# A minibinder against a cupin from an Acidobacteriota bacterium

The starting design was a 78-residue minibinder with two helices and two short strands. Its first strand paired with the edge of a target β-sheet at V84 and H86, while its helices lay across a hydrophobic face formed by the target's F39, M41, F106 and I108. The target was a cupin from an Acidobacteriota bacterium, possibly one domain of a larger protein.

Target sequence: MNERKVATERLASFGNDYTLIAHREGDGEAELHEREADFFMVQSGTATLVVGGEMVNGKTTAPNEVRGPSIKGGEKKALAAGDVVHIPPRVPHQLLVGAGKEFTYFVIKVVETP

Starting binder sequence: RKFSKKEEEYLEEFEEAREEFRKQRRKLDRGDEKISIYHIDPGGKIVKLTDKKEKKRFFRYLAKILERIEREIERRRQ

This is the structural model for those sequences.
């Protein structure tokens, strides 16, 4: 498995919600969050968002968190600076960033109330 | 408590991200149609928001969350 070049920093939280900044220099993992929604705000660079479909070889890596190498099927959308995306809980998603490229985005996590 | 050196580096990036968010919100308020907002439905389908009222409500919601986070950051700096 290629090392994924990503740096994230969780900056602040309020109640159940929190934010982080992510910098990617290669493809991210496929992710599924069972109890939180993601809001992406693209700051710079480009990436392809893959969303929906079925996660390949998904593994629970923490409570309510599933990770895998890829998504089979789903829909794709090219993202560029200024784009905003809302992904509800329980929808797999993955950000694809070409080798030698960079993608920086701001993330707000809104945690679902039981 | 004080921010670590690593945290201070990310705070600079966060301030830049906040400024970009303000630019995008100002563009939306001026009626700039270049801002793309994609909502993913529970079935995983991509829906581009086209209604200006929905776009404004979407950004207003995000702005409120960001304001609360900004207050917490400022509190930690004091």
């Amino acid at each position: 498995m290629n090392e994924r070049k990503v740096a994230t920093e969780r900056l602040a939280s309020f109640g159940n919600d929190y934010t982080l900044i992510a910098h990617r220099e290669g493809d991210g993992e496929a992710e599924l969050h069972e109890r939180e929604a993601d809001f992406f705000m693209v700051q710079s660079g480009t990436a392809t968002l893959v969303v929906g479909g079925e996660m390949v070889n998904g593994k629970t890596t923490a409570p309510n968190e599933v990770r895998g190498p890829s998504i089979k099927g789903g829909e794709k959308k090219a993202l560029a600076a200024g784009d905003v995306v809302h992904i509800p809980p329980r929808v797999p998603h993955q950000l694809l960033v070409g080798a030698g490229k960079e993608f920086t985005y701001f993330v707000i996590k809104v945690v679902e109330t039981p | 408590r004080k921010f670590s050196k690593k945290e201070e580096e990310y705070l600079e990036e966060f301030e830049e991200a906040r400024e970009e968010f303000r630019k995008q919100r100002r563009k939306l308020d001026r009626g700039d149609e270049k801002i793309s907002i994609y909502h993913i439905d529970p079935g995983g389908k991509i829906v581009k928001l086209t209604d200006k009222k929905e776009k404004k409500r979407f950004f207003r919601y995000l702005a409120k969350i960001l304001e609360r986070i900004e207050r917490e950051i400022e509190r930690r700096r004091q």

All structures and outcomes here are computed predictions, and real binding may differ. Each trial made substitutions in the running best, initially the starting design, and only improvements were carried forward.

## 1. Positions 10 and 20

The first trial changed Y to L at position 10 and E to S at position 20, both in the first helix. Y10 had rested against the target's E9, while E20 had no consistent partner.

Predicted affinity was essentially unchanged. The leucine touched the target's E9 and L11, and the serine hydrogen-bonded to its Q43, but the binder's I69 lost the target's T19. Gains and losses may have cancelled.

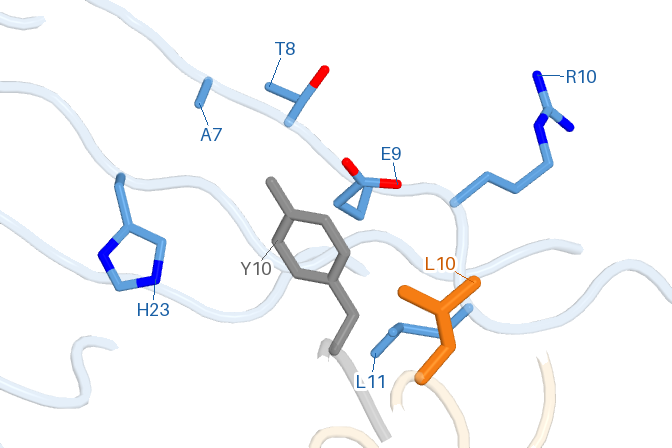
Y to L at binder position 10, with the old side chain gray, the new one orange and target residues, including E9 and L11, blue. These views use one predicted model apiece and draw its polar contacts as dashes; a bond that most other predictions lack is treated as absent in the text.

## 2. Positions 6 and 69

K to R at position 6 was combined with I to R at position 69. K6 had only grazed the target's E9; I69, in the second helix, had lain against its A12 and T19.

The pair was predicted to be harmless, though no help. R6 stayed peripheral, while R69 met the target's F14, Y18 and T19 and formed a salt bridge and hydrogen bond with D17. Such exposed polar contacts may barely repay the cost of displacing water.

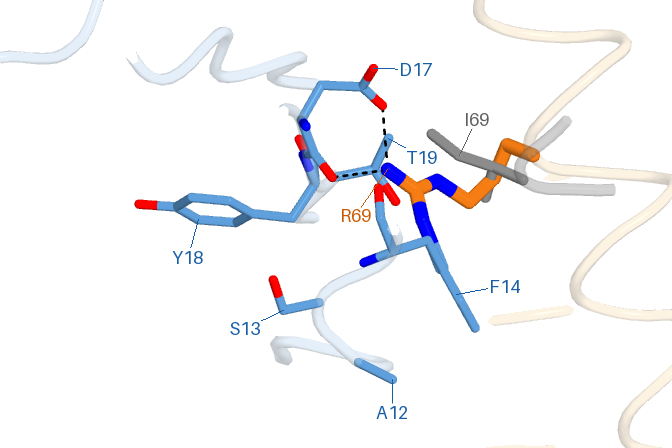
I to R at binder position 69, with target F14, D17, Y18 and T19.

## 3. Position 38

The substitution was Y to R at position 38, in the first strand. The tyrosine had covered the target's K77, L79, D83 and V85, with its backbone bonded to V84 and H86.

This was predicted to destabilize the complex. Arginine kept the backbone bonds but lost the target's L79 and D83 and brought positive charge close to K77. Poorer packing and repulsion probably both contributed.

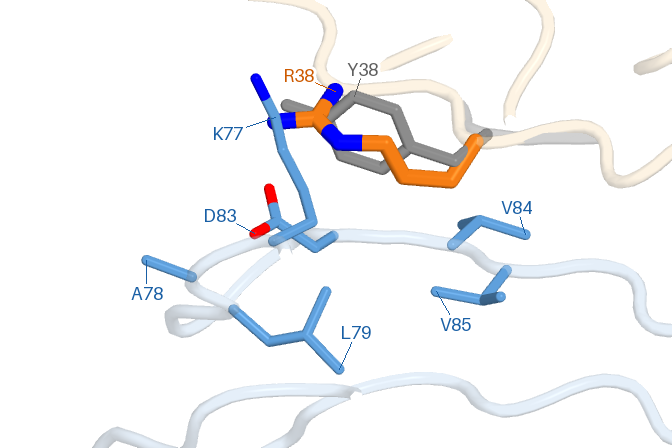
Y to R at binder position 38, with target K77, L79, D83 and V85.

## 4. Positions 38 and 46

Y to R at position 38 was next paired with I to Q at position 46. Beside the patch covered by Y38, I46 in the second strand had touched the target's V51, E75 and K77.

The variant was predicted to bind more weakly. R38 now formed a salt bridge with the target's D83 and a hydrogen bond to the A78 backbone, while Q46 lost V51. Favorable charge pairing apparently could not replace the nonpolar surface given up.

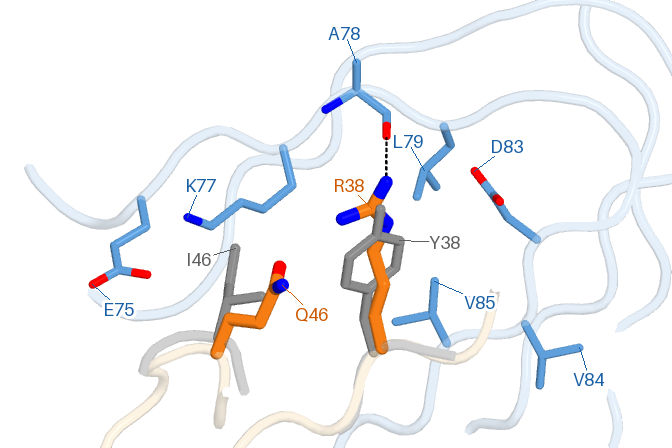
Y to R at binder position 38 and I to Q at position 46, with target E75, K77, A78 and D83.

## 5. Position 37

This trial changed I to A at position 37, a first-strand residue with only glancing contact to the target's V84.

Predicted affinity increased, and the variant became the running best. Alanine hardly reached V84 either, but the binder's I35 now did, and the binder's L11 met the target's L11. The smaller side chain may have let its neighbors settle, although the contacts give no clear explanation.

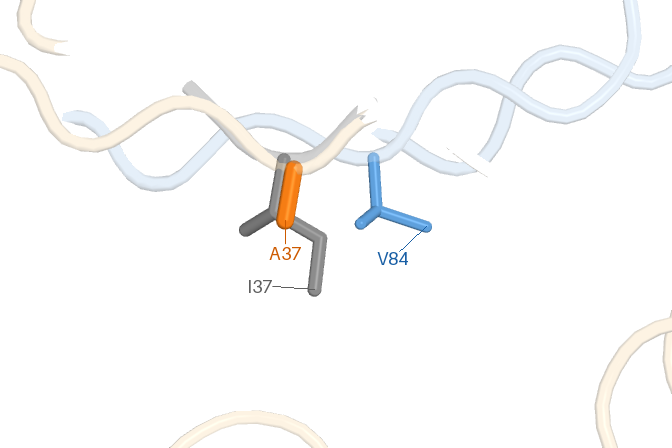
I to A at binder position 37, with target V84.

## 6. Positions 17 and 35

A to L at position 17 accompanied I to F at position 35. A17, in the first helix, had touched the target's F106, and I35, in a loop, its G82 and V84.

Together they were predicted to stabilize the complex, and both were kept. L17 reached the target's M41 as well as F106. F35 lay against G82, with which the binder's S36 gained a backbone hydrogen bond. Fuller hydrophobic packing or longer strand pairing could each account for the gain.

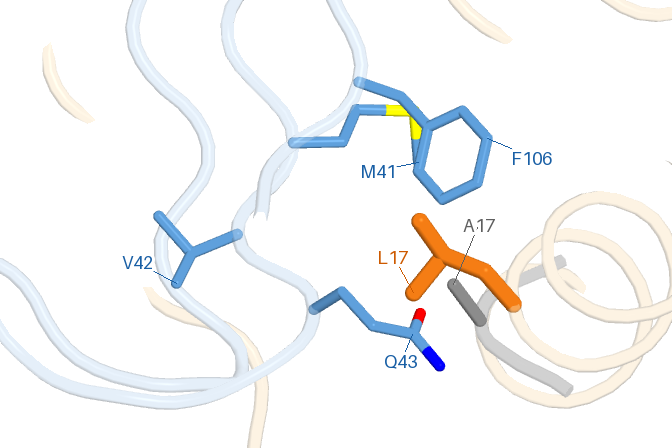
A to L at binder position 17, with target M41 and F106.

## 7. Position 40

The substitution was I to L at position 40, in the first strand. The isoleucine had nestled among the target's V51, V85, I87 and P88, its backbone bonded to H86.

Predicted affinity fell sharply. Leucine touched the target's V51, P88 and V91 but lost V85, I87 and the H86 bond; the backbone bond from binder I46 to target E75 also disappeared. Since the two side chains are isomers, shape was the likely cause: isoleucine branches at the β-carbon, which suits strands and may fit this pocket better.

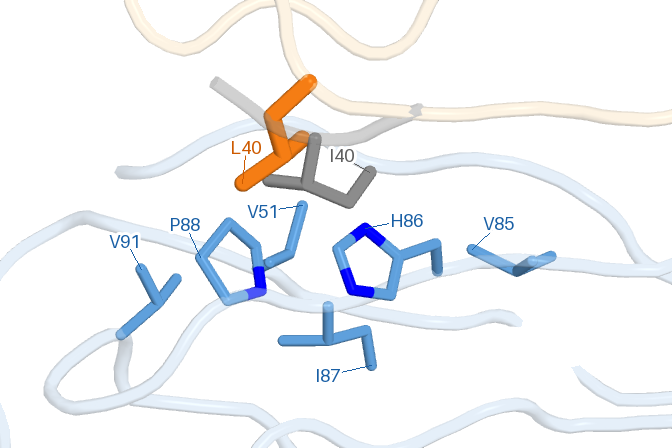
I to L at binder position 40, with target V51, V85, H86, I87, P88 and V91.

## 8. Positions 40 and 45

I to K at position 40 came with K to Q at position 45. I40 had occupied the pocket around the target's V51 and I87, whereas K45 had merely brushed its E75.

The combination was predicted to impair binding severely, and the model could not place the binder reliably. A charge in a nonpolar pocket was the likelier cause, though neither substitution was tested alone.

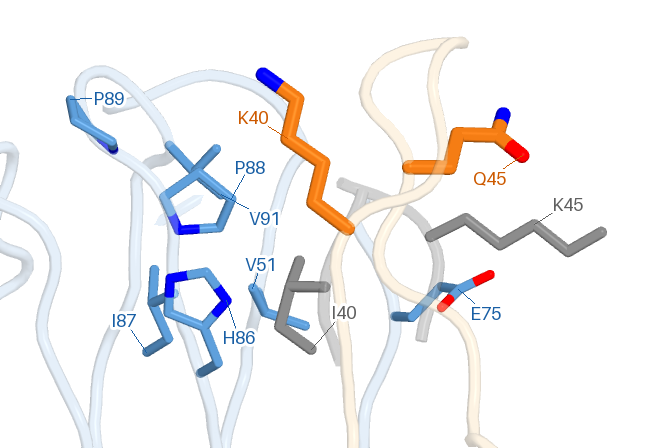
I to K at binder position 40 and K to Q at position 45, with target V51, E75, I87 and P88.

## 9. Position 65

In the second helix, the trial changed I to L at position 65, which had contacted the target's F14, F39 and I108.

The exchange was predicted to be harmless, without benefit. Leucine kept the target's F39 and I108 and traded F14 for V110. This broad surface seemed less particular about branching than the pocket around position 40.

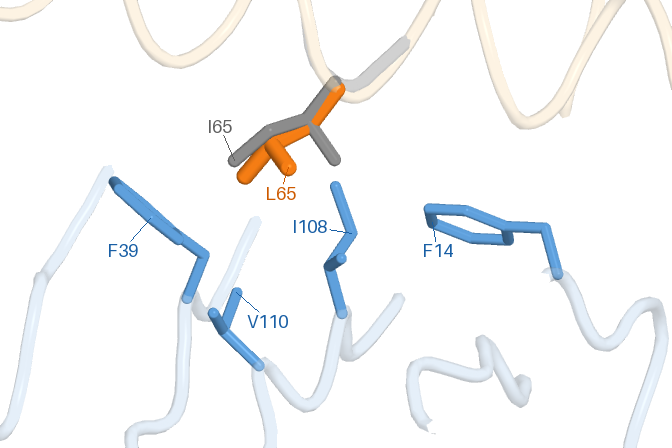
I to L at binder position 65, with target F14, F39, I108 and V110.

## 10. Positions 44 and 72

G to N at position 44 was joined by E to R at position 72. G44, in the second strand, had skimmed the target's V51, G52, E75 and V91; E72, in the second helix, had skimmed its A12, S13 and F14.

The variant was predicted to bind more tightly and became the running best. N44 rested on the target's G52, while R72 lay along F14 and G15 and formed a salt bridge with D17. The binder shifted, bringing its F3 and Y10 onto the target's F14. Reversing a charge near D17 plausibly helped, but this trial could not separate the substitutions.

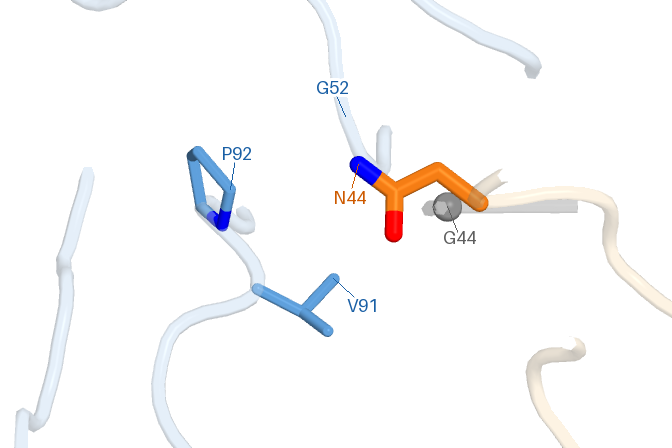
G to N at binder position 44, with target G52, V91 and P92.

## 11. Position 44

The substitution N to G at position 44 restored the original residue in place of the asparagine touching the target's G52.

Predicted affinity hardly moved, and N44 stayed in the running best. Glycine made only faint contacts, while the binder's I40 regained a backbone bond to the target's H86. The previous gain therefore probably came mainly from position 72.

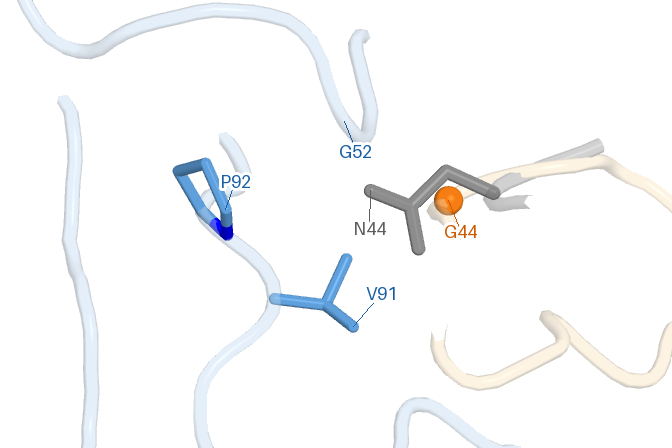
N to G at binder position 44, with target G52, V91 and P92.

## 12. Positions 72 and 76

This trial made R to Q at position 72 and R to K at position 76. Both arginines had touched the target's F14, and R72 also its G15 and D17.

The pair was predicted to be neutral. Both new side chains still met F14, but the salt bridge was gone. Removing the original glutamate, or covering F14, may thus have mattered more than pairing with D17.

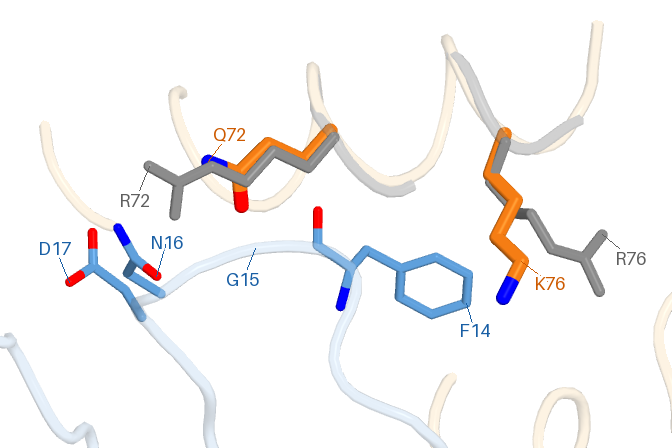
R to Q at binder position 72 and R to K at position 76, with target F14, G15 and D17.

## 13. Position 6

The substitution was K to A at position 6, where the lysine had lightly brushed the target's V6 and R10.

Binding was predicted to stay about the same. Alanine made no lasting contact, consistent with a position at the margin of the interface.

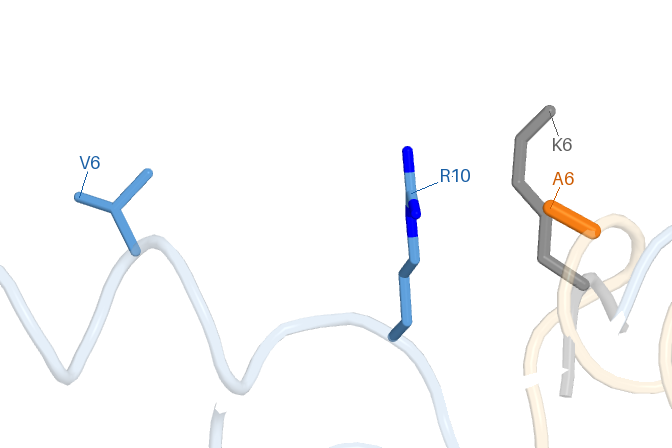
K to A at binder position 6, with target V6 and R10.

## 14. Position 62

The trial changed L to M at position 62, a second-helix residue seated against the target's F39 and I108.

This was predicted neither to improve nor to impair binding. Methionine kept F39 and lost I108, amid small gains and losses elsewhere. A flexible hydrophobic side chain of similar size appeared sufficient.

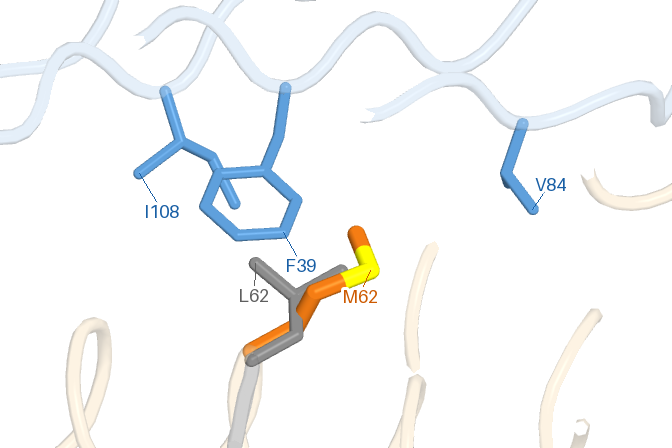
L to M at binder position 62, with target F39, V84 and I108.

## 15. Position 17

L to A at position 17 restored the starting residue. In the shifted complex, the leucine had spanned the target's T19, M41, F106 and I108.

The reversal was predicted to be harmless, and L17 remained in the running best. Alanine retained only the target's T19 and F106. The gain in trial 6 may therefore have owed more to F35, although the intervening shift makes that uncertain.

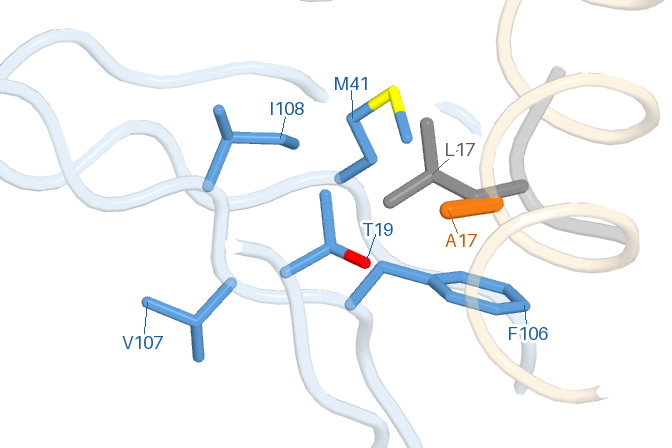
L to A at binder position 17, with target T19, M41, F106 and I108.

## 16. Positions 40 and 56

I to V at position 40 was combined with K to L at position 56. I40 had been touching the target's V51, I87, P88 and V91; K56, in the second helix, had no regular partner.

Predicted affinity held level. Valine lost the target's P88 but kept the other contacts and made the backbone bond to H86, while L56 stayed uninvolved. The β-branch shared by valine and isoleucine probably explained the tolerance.

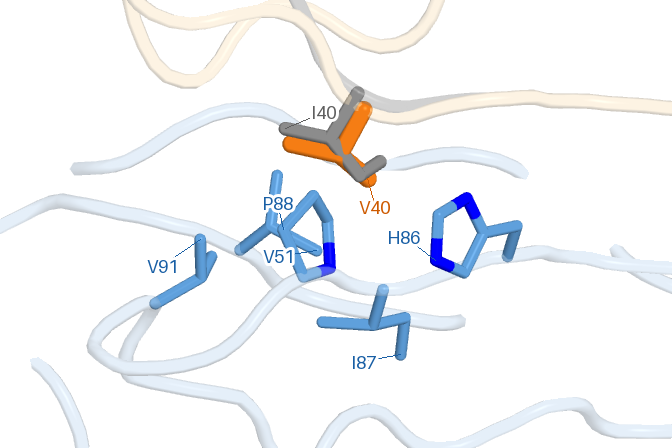
I to V at binder position 40, with target V51, H86, I87, P88 and V91.

## 17. Positions 21 and 40

The substitutions were F to Y at position 21 and I to W at position 40. F21, in the first helix, had only just reached the target's M41, while I40 sat in the pocket lined by its V51 and I87.

The pair was predicted to be harmful. Y21 remained marginal. W40 bonded to the target's H86 backbone and spread over V51, G52, P88 and V91, but lost I87. The bulky ring probably fitted poorly, though a cost from the tyrosine cannot be excluded.

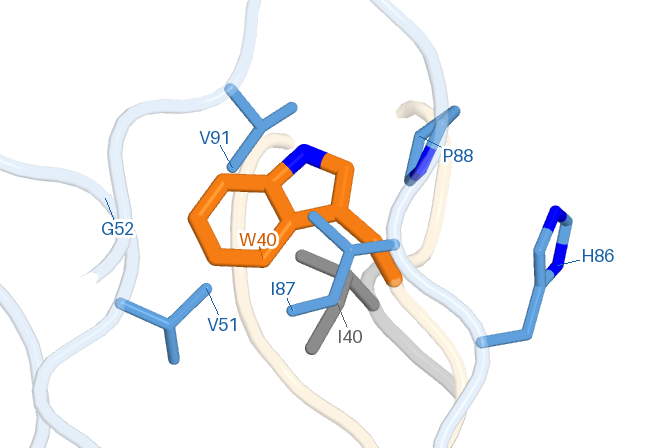
I to W at binder position 40, with target V51, G52, I87, P88 and V91.

## What the target favors

The best design came from trial 10 and was predicted, with a confidently modelled interface, to bind far more tightly than the start. It carried five substitutions: A to L at position 17, I to F at position 35, I to A at position 37, G to N at position 44 and E to R at position 72.

Final binder sequence: RKFSKKEEEYLEEFEELREEFRKQRRKLDRGDEKFSAYHIDPGNKIVKLTDKKEKKRFFRYLAKILERIERRIERRRQ

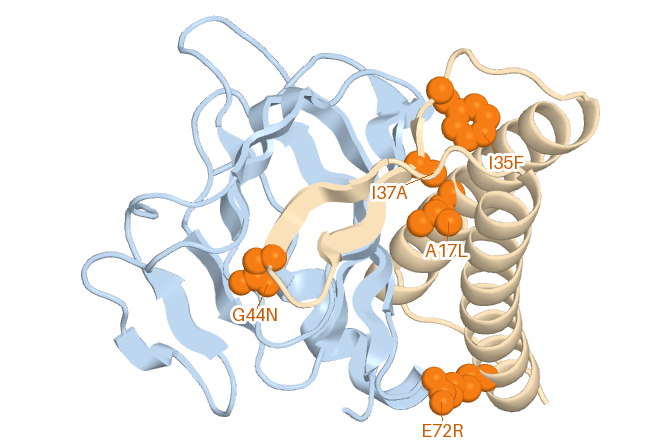
The final complex, with the target pale blue, the binder pale orange and side chains that differ from the start as orange spheres.

The predictions favor a binder strand paired with the target's V84 and H86. Along that strand, they favor alanine over isoleucine at position 37, tyrosine at position 38 over the target's L79 and V85, and a β-branched hydrophobic residue, isoleucine or valine, at position 40 against the target's V51 and I87.

The helices appear more forgiving. Binder F58, Y61, L62 and I65 cover the surface around the target's F39, and similar hydrophobic residues were tolerated at positions 62 and 65. Position 17 accepted alanine or leucine against the target's F106. At position 72, near the target's F14 and D17, arginine or glutamine seems preferable to glutamate.

The predictions argue against arginine at position 38, even with a salt bridge, and against leucine at position 40. Lysine and tryptophan there also look unfavorable, though each was tried only alongside another substitution.